A methionine, with a phenylalanine right beside it, sits in the last helix of the target, a branched-chain amino acid aminotransferase from Sporolactobacillaceae. The binder is a 115-residue nanobody, numbered sequentially along its chain rather than by an antibody scheme. Every structure and outcome here is computed, and none is measured.

Target: MFDPTVFDNLKVVLEGAIYDLDLNENEHIEIIDRSDTVDLAKMSRSYSISLSRGKVESVIELSTDALNWSGEILAPDQDNYPCQLYVEFLLKITDVNHDCSAIRFRLNQIWKTFKPKIEQNISFLYGDASEIYDNQIILSFKEEIDESFIIDIPFIIECALNTLEALEMFAHQ

Starting nanobody: EVQLVESGGGLVQTGDSLRLSCAASGSLFDLLYMAWFRQAPGKQRELVARVTEEDSTTYADFAKVRFTISRDTAKQTVYLQMSSLRPEDTAVYYCAVLTVVGLYWGQGTQVTVSS

Predicted complex (target, then binder):
Amino acid sequence: MFDPTVFDNLKVVLEGAIYDLDLNENEHIEIIDRSDTVDLAKMSRSYSISLSRGKVESVIELSTDALNWSGEILAPDQDNYPCQLYVEFLLKITDVNHDCSAIRFRLNQIWKTFKPKIEQNISFLYGDASEIYDNQIILSFKEEIDESFIIDIPFIIECALNTLEALEMFAHQ
Amino acid sequence: EVQLVESGGGLVQTGDSLRLSCAASGSLFDLLYMAWFRQAPGKQRELVARVTEEDSTTYADFAKVRFTISRDTAKQTVYLQMSSLRPEDTAVYYCAVLTVVGLYWGQGTQVTVSS
């Protein structure tokens, strides 16, 4: 049996940290999904775990591409097979201009230690007169992460929980 | 640091009105929202209404007709006027303030609507 990949080590730490959450302090948080997939066409692997707080969902995704995943399996003595981390938030909003600007300010503060790229993708169903918009918020961290990032994973999760709480202020019911 | 004090809750009859108040202490120069949330027993906390620093308001669907949010900027106070109260409005109502640097909650005030 070969040594675990960087992906496998990061996955175990991420999963363990989520399932170790103190439910008394996080009573409003639910784990709603978990996914571990291989895309055979792209030769890529991803792991995601989904949380919810009220009407707001978060997806924390760890992935690796074919070059890094295959390189680590084929040449395990090489020490640079990094992964990619994304943190997403999903909510419905109604005041796009104000909400998206306010969200950006608040998230820049919550995530100031990591300074991720923050993208907000706004969408709606054509023909829906409700004027309710889906906001998919994507936080992208440095291009590639490795095992040195393990110590940061608990703080990433704390920031995600704080973001879920803050986003309740914006979420349409 | 912002501290919030709610008042105005209580026991009322179906069809009654109540006005909730929430006074904020501390600086609100970086205010994003003032809002009211509610939580019924065994349910998730839900938005009732919010008002932005520019006095734009947003309401949950159940509140659009019967509730009005407003604020007094000089007193740093947000209000929720509730009318035509129903038993399903029974909940703890929480004041919330979101600024650029923090999210602050009140201790909550109980509203109970009897049939």

Each mutant is made from the parent sequence, the best nanobody so far, and compared with it. The first parent has no reliably predicted position on the target.

In silico, L32F, in CDR1, should lower affinity for the target. Neither the leucine nor the larger phenylalanine version docks convincingly, so no contact explains the drop.

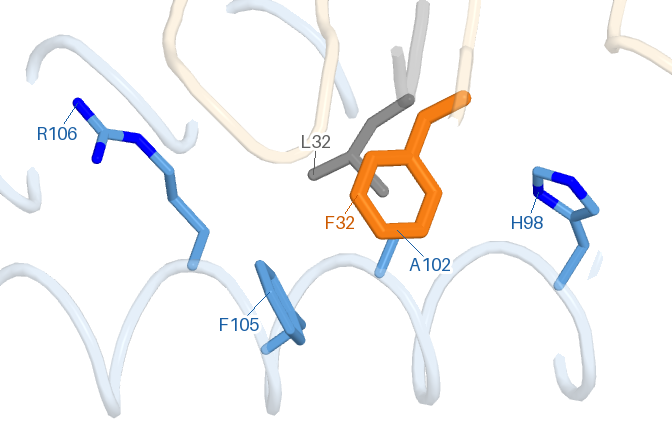
L32F near target His98, Ala102, Phe105 and Arg106, with the old side chain gray, the new one orange and target residues blue. Dashes in these pictures mark polar contacts in a single prediction; the text goes by what most predictions agree on, which may be fewer bonds.

After V97M/L103R, both in CDR3, the predicted affinity is lower. The mutations add length and a positive charge, but the binding geometry stays uncertain and their effects cannot be separated.

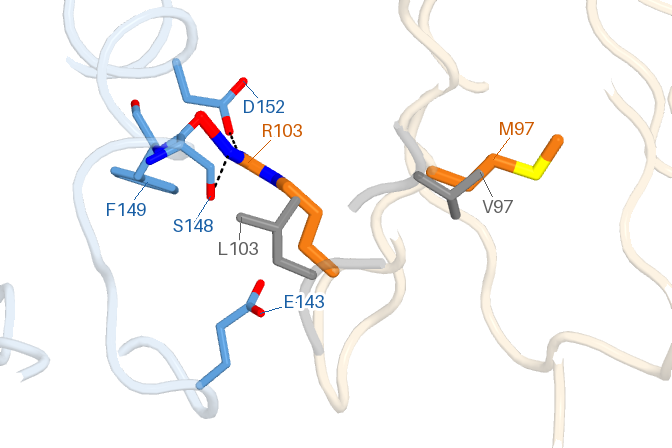
V97M/L103R, with the old binder laid onto the new pose, near target Glu143, Ser148, Phe149 and Asp152.

Against the target, the CDR3 mutant V100W is predicted to perform worse than the parent sequence. The bulky indole leaves the placement unresolved, with no dependable contacts to interpret.

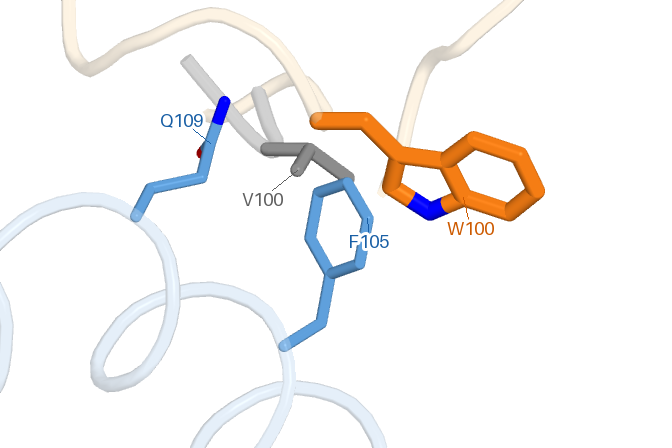
V100W near target Phe105 and Gln109.

In silico, L103T should raise affinity for the target. A credible complex now appears, with binder Thr103 of CDR3 resting against target Glu165. A small polar side chain plausibly suits this acidic neighbor better than leucine does. The mutant becomes the parent sequence.

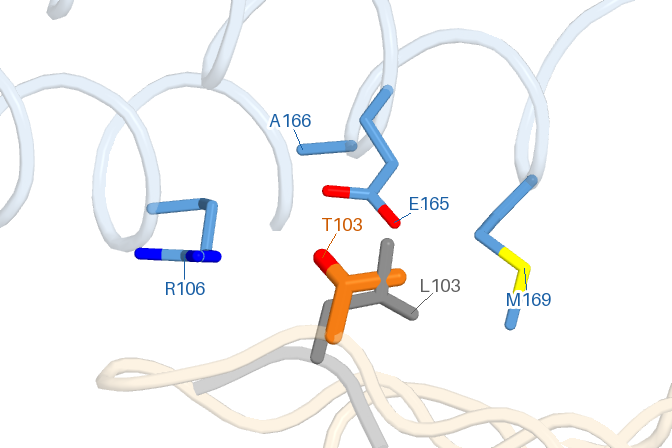
L103T with target Arg106, Glu165, Ala166 and Met169.

After V101I, the predicted affinity is about the same. Valine and isoleucine at this CDR3 position both lie against target Gln109, and the extra carbon finds no new partner. The parent keeps Val101.

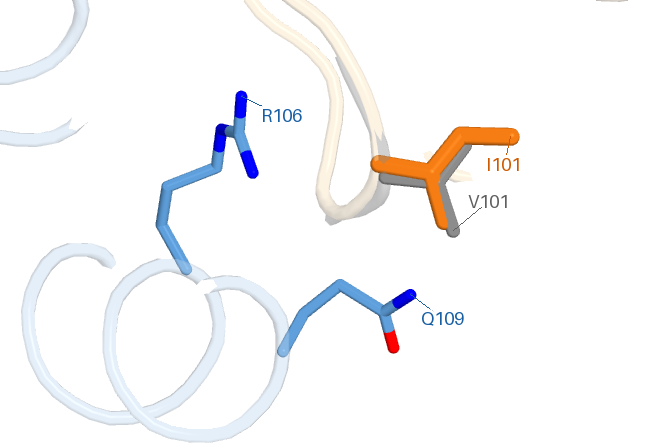
V101I with target Arg106 and Gln109.

The CDR2 mutant R50I is predicted to perform far worse than the parent sequence. Binder Arg50 forms a salt bridge with target Asp99, hydrogen-bonds to the backbone of Met169 and Phe170, and leans on Phe170. Isoleucine has neither the reach nor the polar groups for this, which probably explains why the mutant cannot be placed reliably.

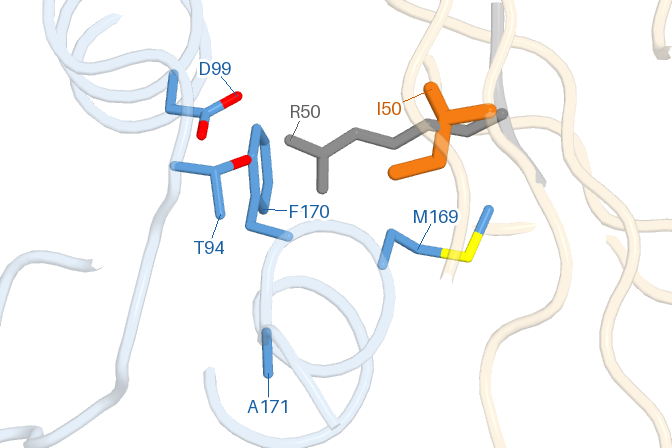
R50I, laid onto the earlier pose, with target Asp99, Met169, Phe170 and Ala171.

In silico, L32V should leave affinity about unchanged. Binder Leu32 touches target Ala102 and Arg106, whereas valine touches Ala102 and Phe170. Binder Arg50 gains hydrogen bonds to target Thr94 and the Ala171 backbone, while binder Leu98, Thr99 and Val100 lose their contacts with target Arg106. The changes seem to cancel, and Leu32 stays.

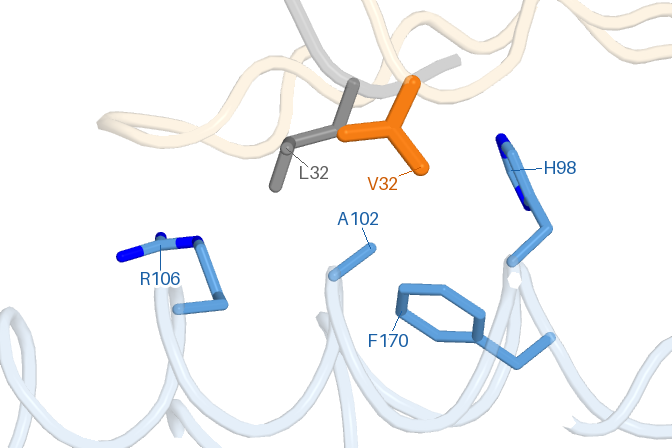
L32V with target His98, Ala102, Arg106 and Phe170.

After Y33Q, in CDR1, the predicted affinity is far lower. Binder Tyr33 hydrogen-bonds to target His98 and Asp99 while lying against His98 and Phe170. Glutamine can also form hydrogen bonds but lacks the broad ring, and the complex loses its definition.

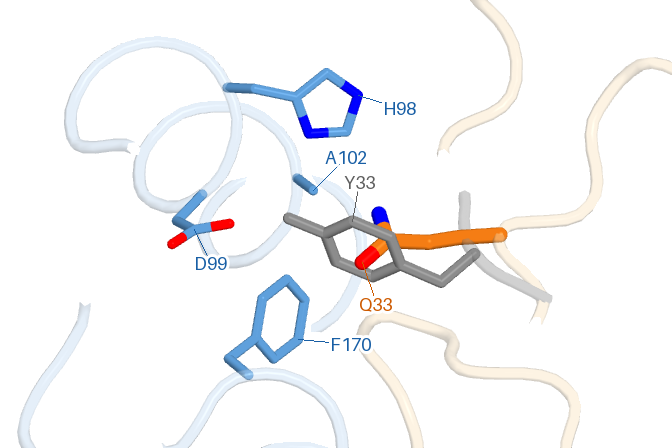
Y33Q, laid onto the earlier pose, with target His98, Asp99 and Phe170.

Y33R is predicted to perform far worse than the parent sequence. Arginine could in principle pair with target Asp99, yet no trustworthy arrangement emerges. Taken with glutamine, this suggests that the position needs tyrosine's combination of a rigid aromatic surface and a well-placed hydroxyl.

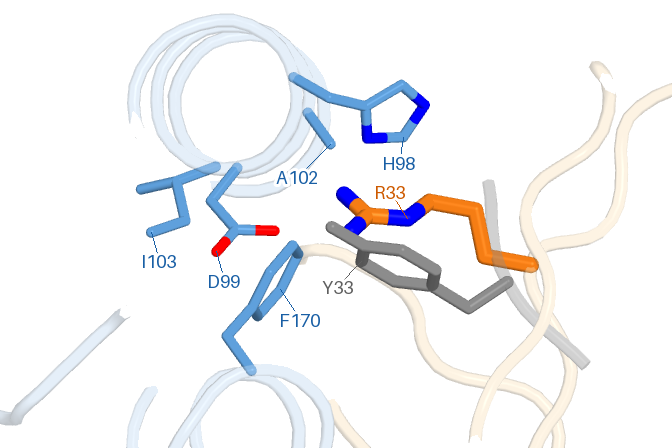
Y33R, laid onto the earlier pose, with target His98, Asp99, Ala102 and Phe170.

In silico, V100E should lower affinity sharply. Binder Val100 nestles against target Phe105 and Gln109, and its backbone hydrogen-bonds to Arg106. With glutamate the docking becomes uncertain, perhaps because a carboxylate is costly to bury beside a phenyl ring. As tryptophan also fares worse, a compact hydrophobic residue seems the best fit.

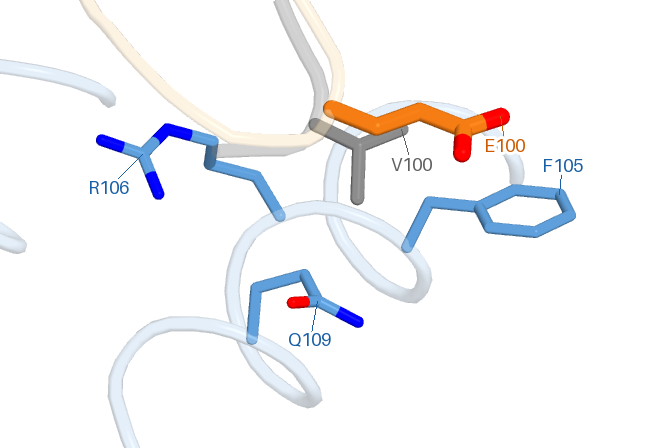
V100E with target Phe105, Arg106 and Gln109.

After T52N, in CDR2, the predicted affinity is far higher. Both threonine and asparagine sit against target His98, so the local contact does not explain the gain. Elsewhere, binder Ala35 now meets target Met169 and binder Arg50 bonds to the target's Ala171 backbone, hinting at a better-seated nanobody. This mutant becomes the parent sequence.

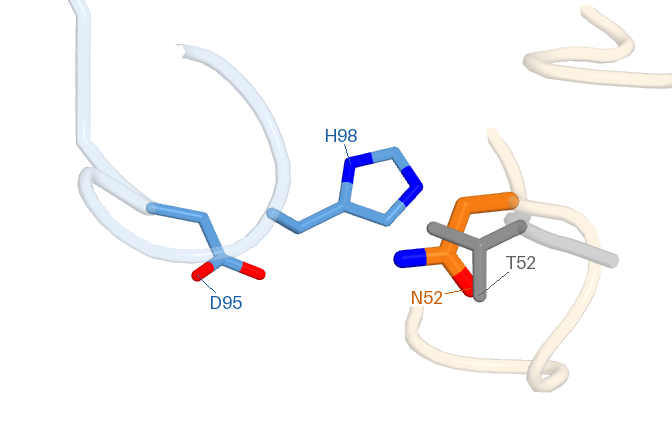
T52N with target Asp95 and His98.

The CDR3 mutant L98D is predicted to perform far worse than the parent sequence. Binder Leu98 fits among target Arg106, Ala166, Met169 and Phe170. Aspartate brings a short, charged side chain to this largely nonpolar patch, the likely reason that a well-defined complex disappears despite the nearby arginine.

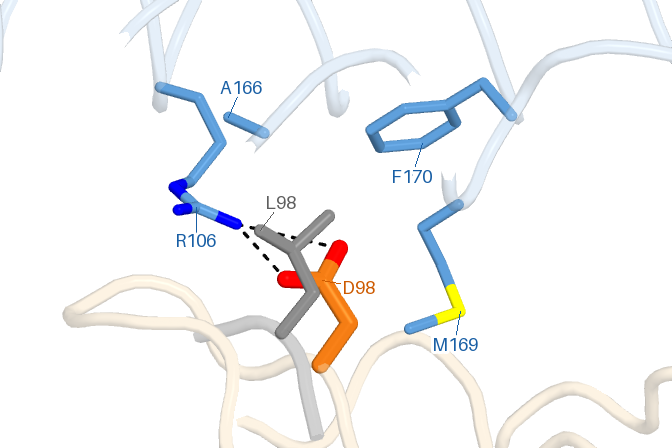
L98D with target Arg106, Ala166, Met169 and Phe170.

In silico, T99Y/G102L should lower affinity greatly. In the parent's CDR3, the Thr99 backbone hydrogen-bonds to target Arg106, which Gly102 only grazes. The mutant has no dependable placement. Added bulk may distort the loop, but neither mutation can be singled out.

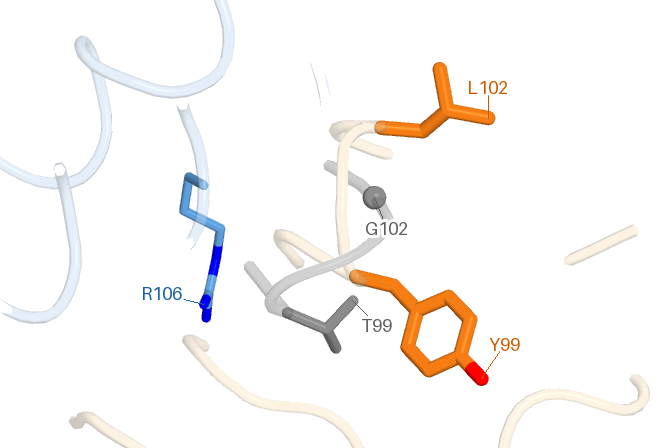
T99Y/G102L with target Arg106.

After L32I/E54Y, the predicted affinity is higher. Binder Ile32 keeps leucine's contact with target Ala102 and adds Phe170. In CDR2, Tyr54 lies against target His98, which glutamate hardly reaches, and binder Tyr33 gains contact with target Met169. Either mutation could help by covering more surface, and both pass into the parent sequence.

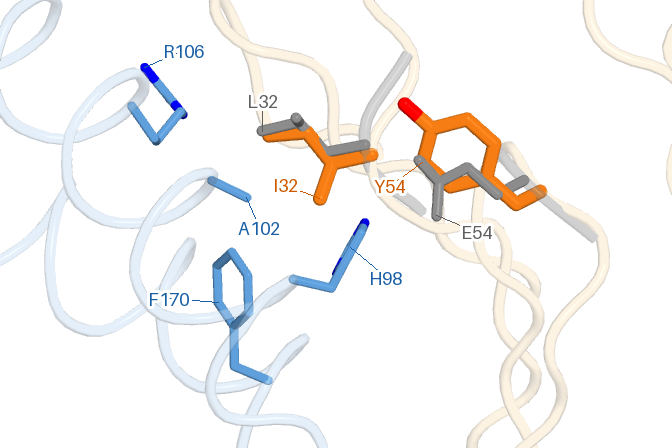
L32I/E54Y with target His98, Ala102, Arg106 and Phe170.

The V101T/T103D mutant is predicted to perform far worse than the parent sequence. Binder Thr101 only brushes target Arg106 and Gln109, giving up valine's closer fit to Gln109. Binder Asp103 makes a salt bridge with target Arg106 but also sits against the like-charged Glu165. Binder Leu47 and Trp105 gain contact with target Gln173 and Met169, respectively, while binder Ala35 loses Met169. Repulsion, looser packing or both may outweigh the new salt bridge.

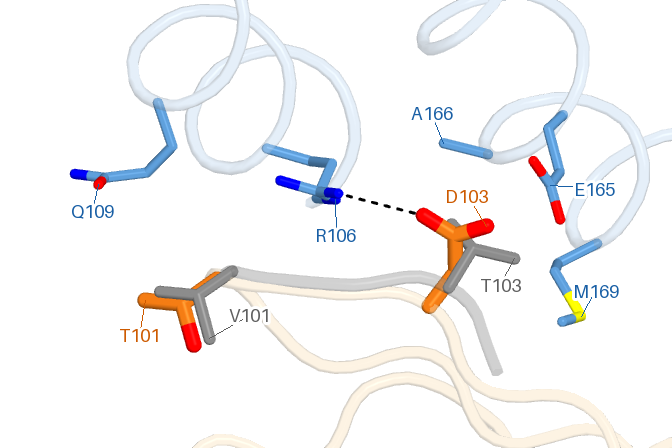
V101T/T103D with target Arg106, Gln109, Glu165 and Met169.

In silico, L98M should lower affinity substantially. Methionine retains leucine's contacts with target Ala166, Met169 and Phe170, but not Arg106. The backbones of binder Thr99 and Val100 also release that arginine, and binder Val101 leaves target Gln109, although binder Thr103 gains target Met169. Leucine's branched shape may hold CDR3 in place, since hydrophobicity alone appears insufficient.

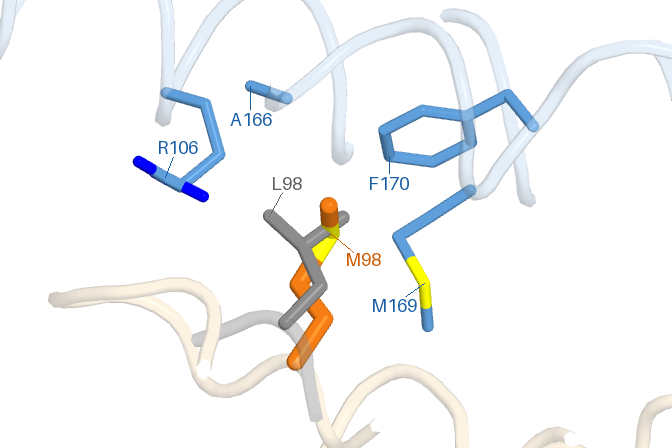
L98M with target Arg106, Ala166, Met169 and Phe170.

After G102Y, the predicted affinity is about the same. Like glycine, tyrosine makes only glancing contact with target Arg106, though the backbone of binder Val101 gains a hydrogen bond to it. The position evidently has room for a ring, which hints that Tyr99 is the greater burden in T99Y/G102L. Gly102 stays.

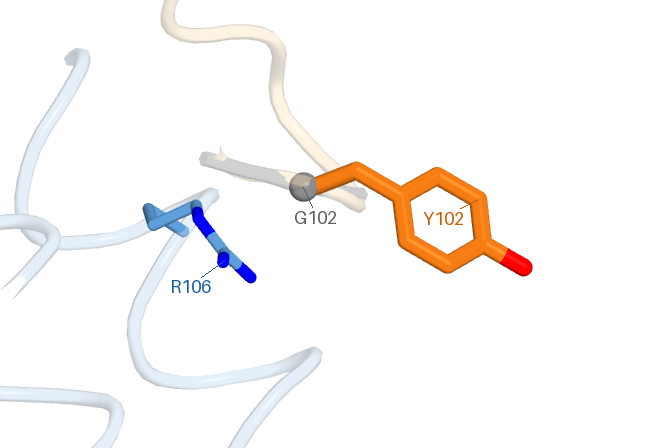
G102Y with target Arg106.

The I32T/T103I mutant is predicted to perform far worse than the parent sequence. It puts a hydroxyl where binder Ile32 meets the nonpolar target Ala102 and Phe170, and removes one where binder Thr103 meets target Glu165. The mutant no longer docks convincingly, and either mismatch could be responsible.

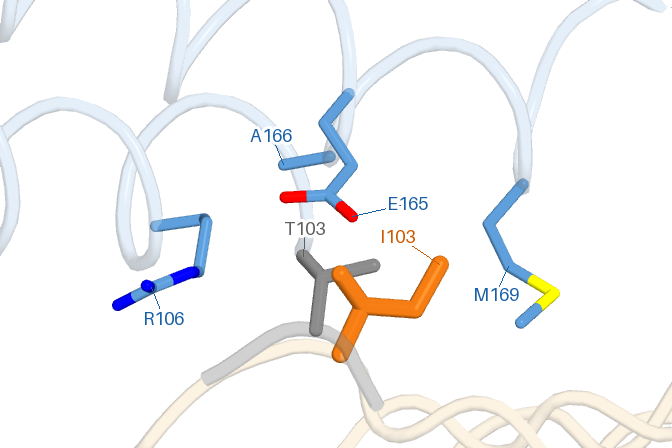
T103I, from the double mutant, with target Arg106, Glu165, Ala166 and Met169.

The best design overall carries L32I/T52N/E54Y/L103T. It is predicted to bind far better than the starting nanobody, with a confidently modelled interface.

Final nanobody: EVQLVESGGGLVQTGDSLRLSCAASGSLFDLIYMAWFRQAPGKQRELVARVNEYDSTTYADFAKVRFTISRDTAKQTVYLQMSSLRPEDTAVYYCAVLTVVGTYWGQGTQVTVSS

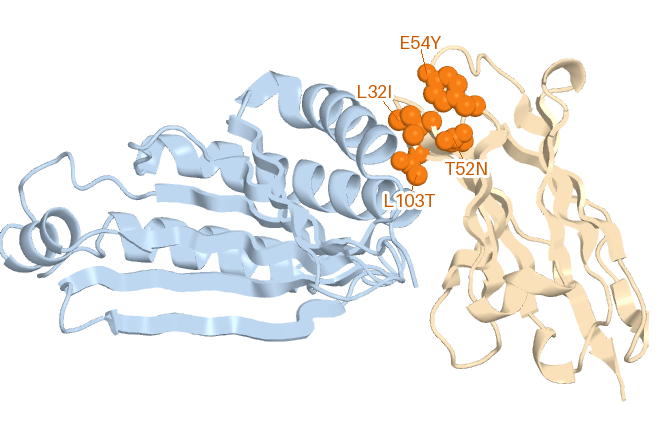
The final complex, with the target pale blue, the binder pale orange and the side chains that differ from the start as orange spheres.

The predictions favor a binder that surrounds target Met169 and Phe170 with well-fitted side chains. Leucine at binder position 98, Tyr33 and Arg50 carry this core, and every substitution tried there fares far worse. Tyr33 adds a hydrogen bond to target Asp99, and Arg50 bonds to the target backbone from Met169 to Ala171. A branched aliphatic residue suits binder position 32, beside target Ala102 and Phe170. Binder Asn52, Glu53 and Tyr54 gather around target His98, with asparagine strongly favored over threonine, and tyrosine supported only together with Ile32.

Along CDR3, the models favor compact hydrophobic residues at binder positions 100 and 101, facing target Phe105 and Gln109, a backbone that can bond to target Arg106, and a small, neutral, polar residue at 103, beside target Glu165. Framework contacts, untested by mutation, complete the interface: binder Phe37 meets target Glu168 and Met169, and binder Gln44, Arg45 and Trp105 hydrogen-bond to target Glu30, His28 and Glu165, respectively. The predictions argue against acidic residues at binder positions 98 and 100, and less firmly at 103, against a bulky ring at 100, and against giving up the ring of Tyr33, the guanidinium of Arg50 or the branched shape of Leu98.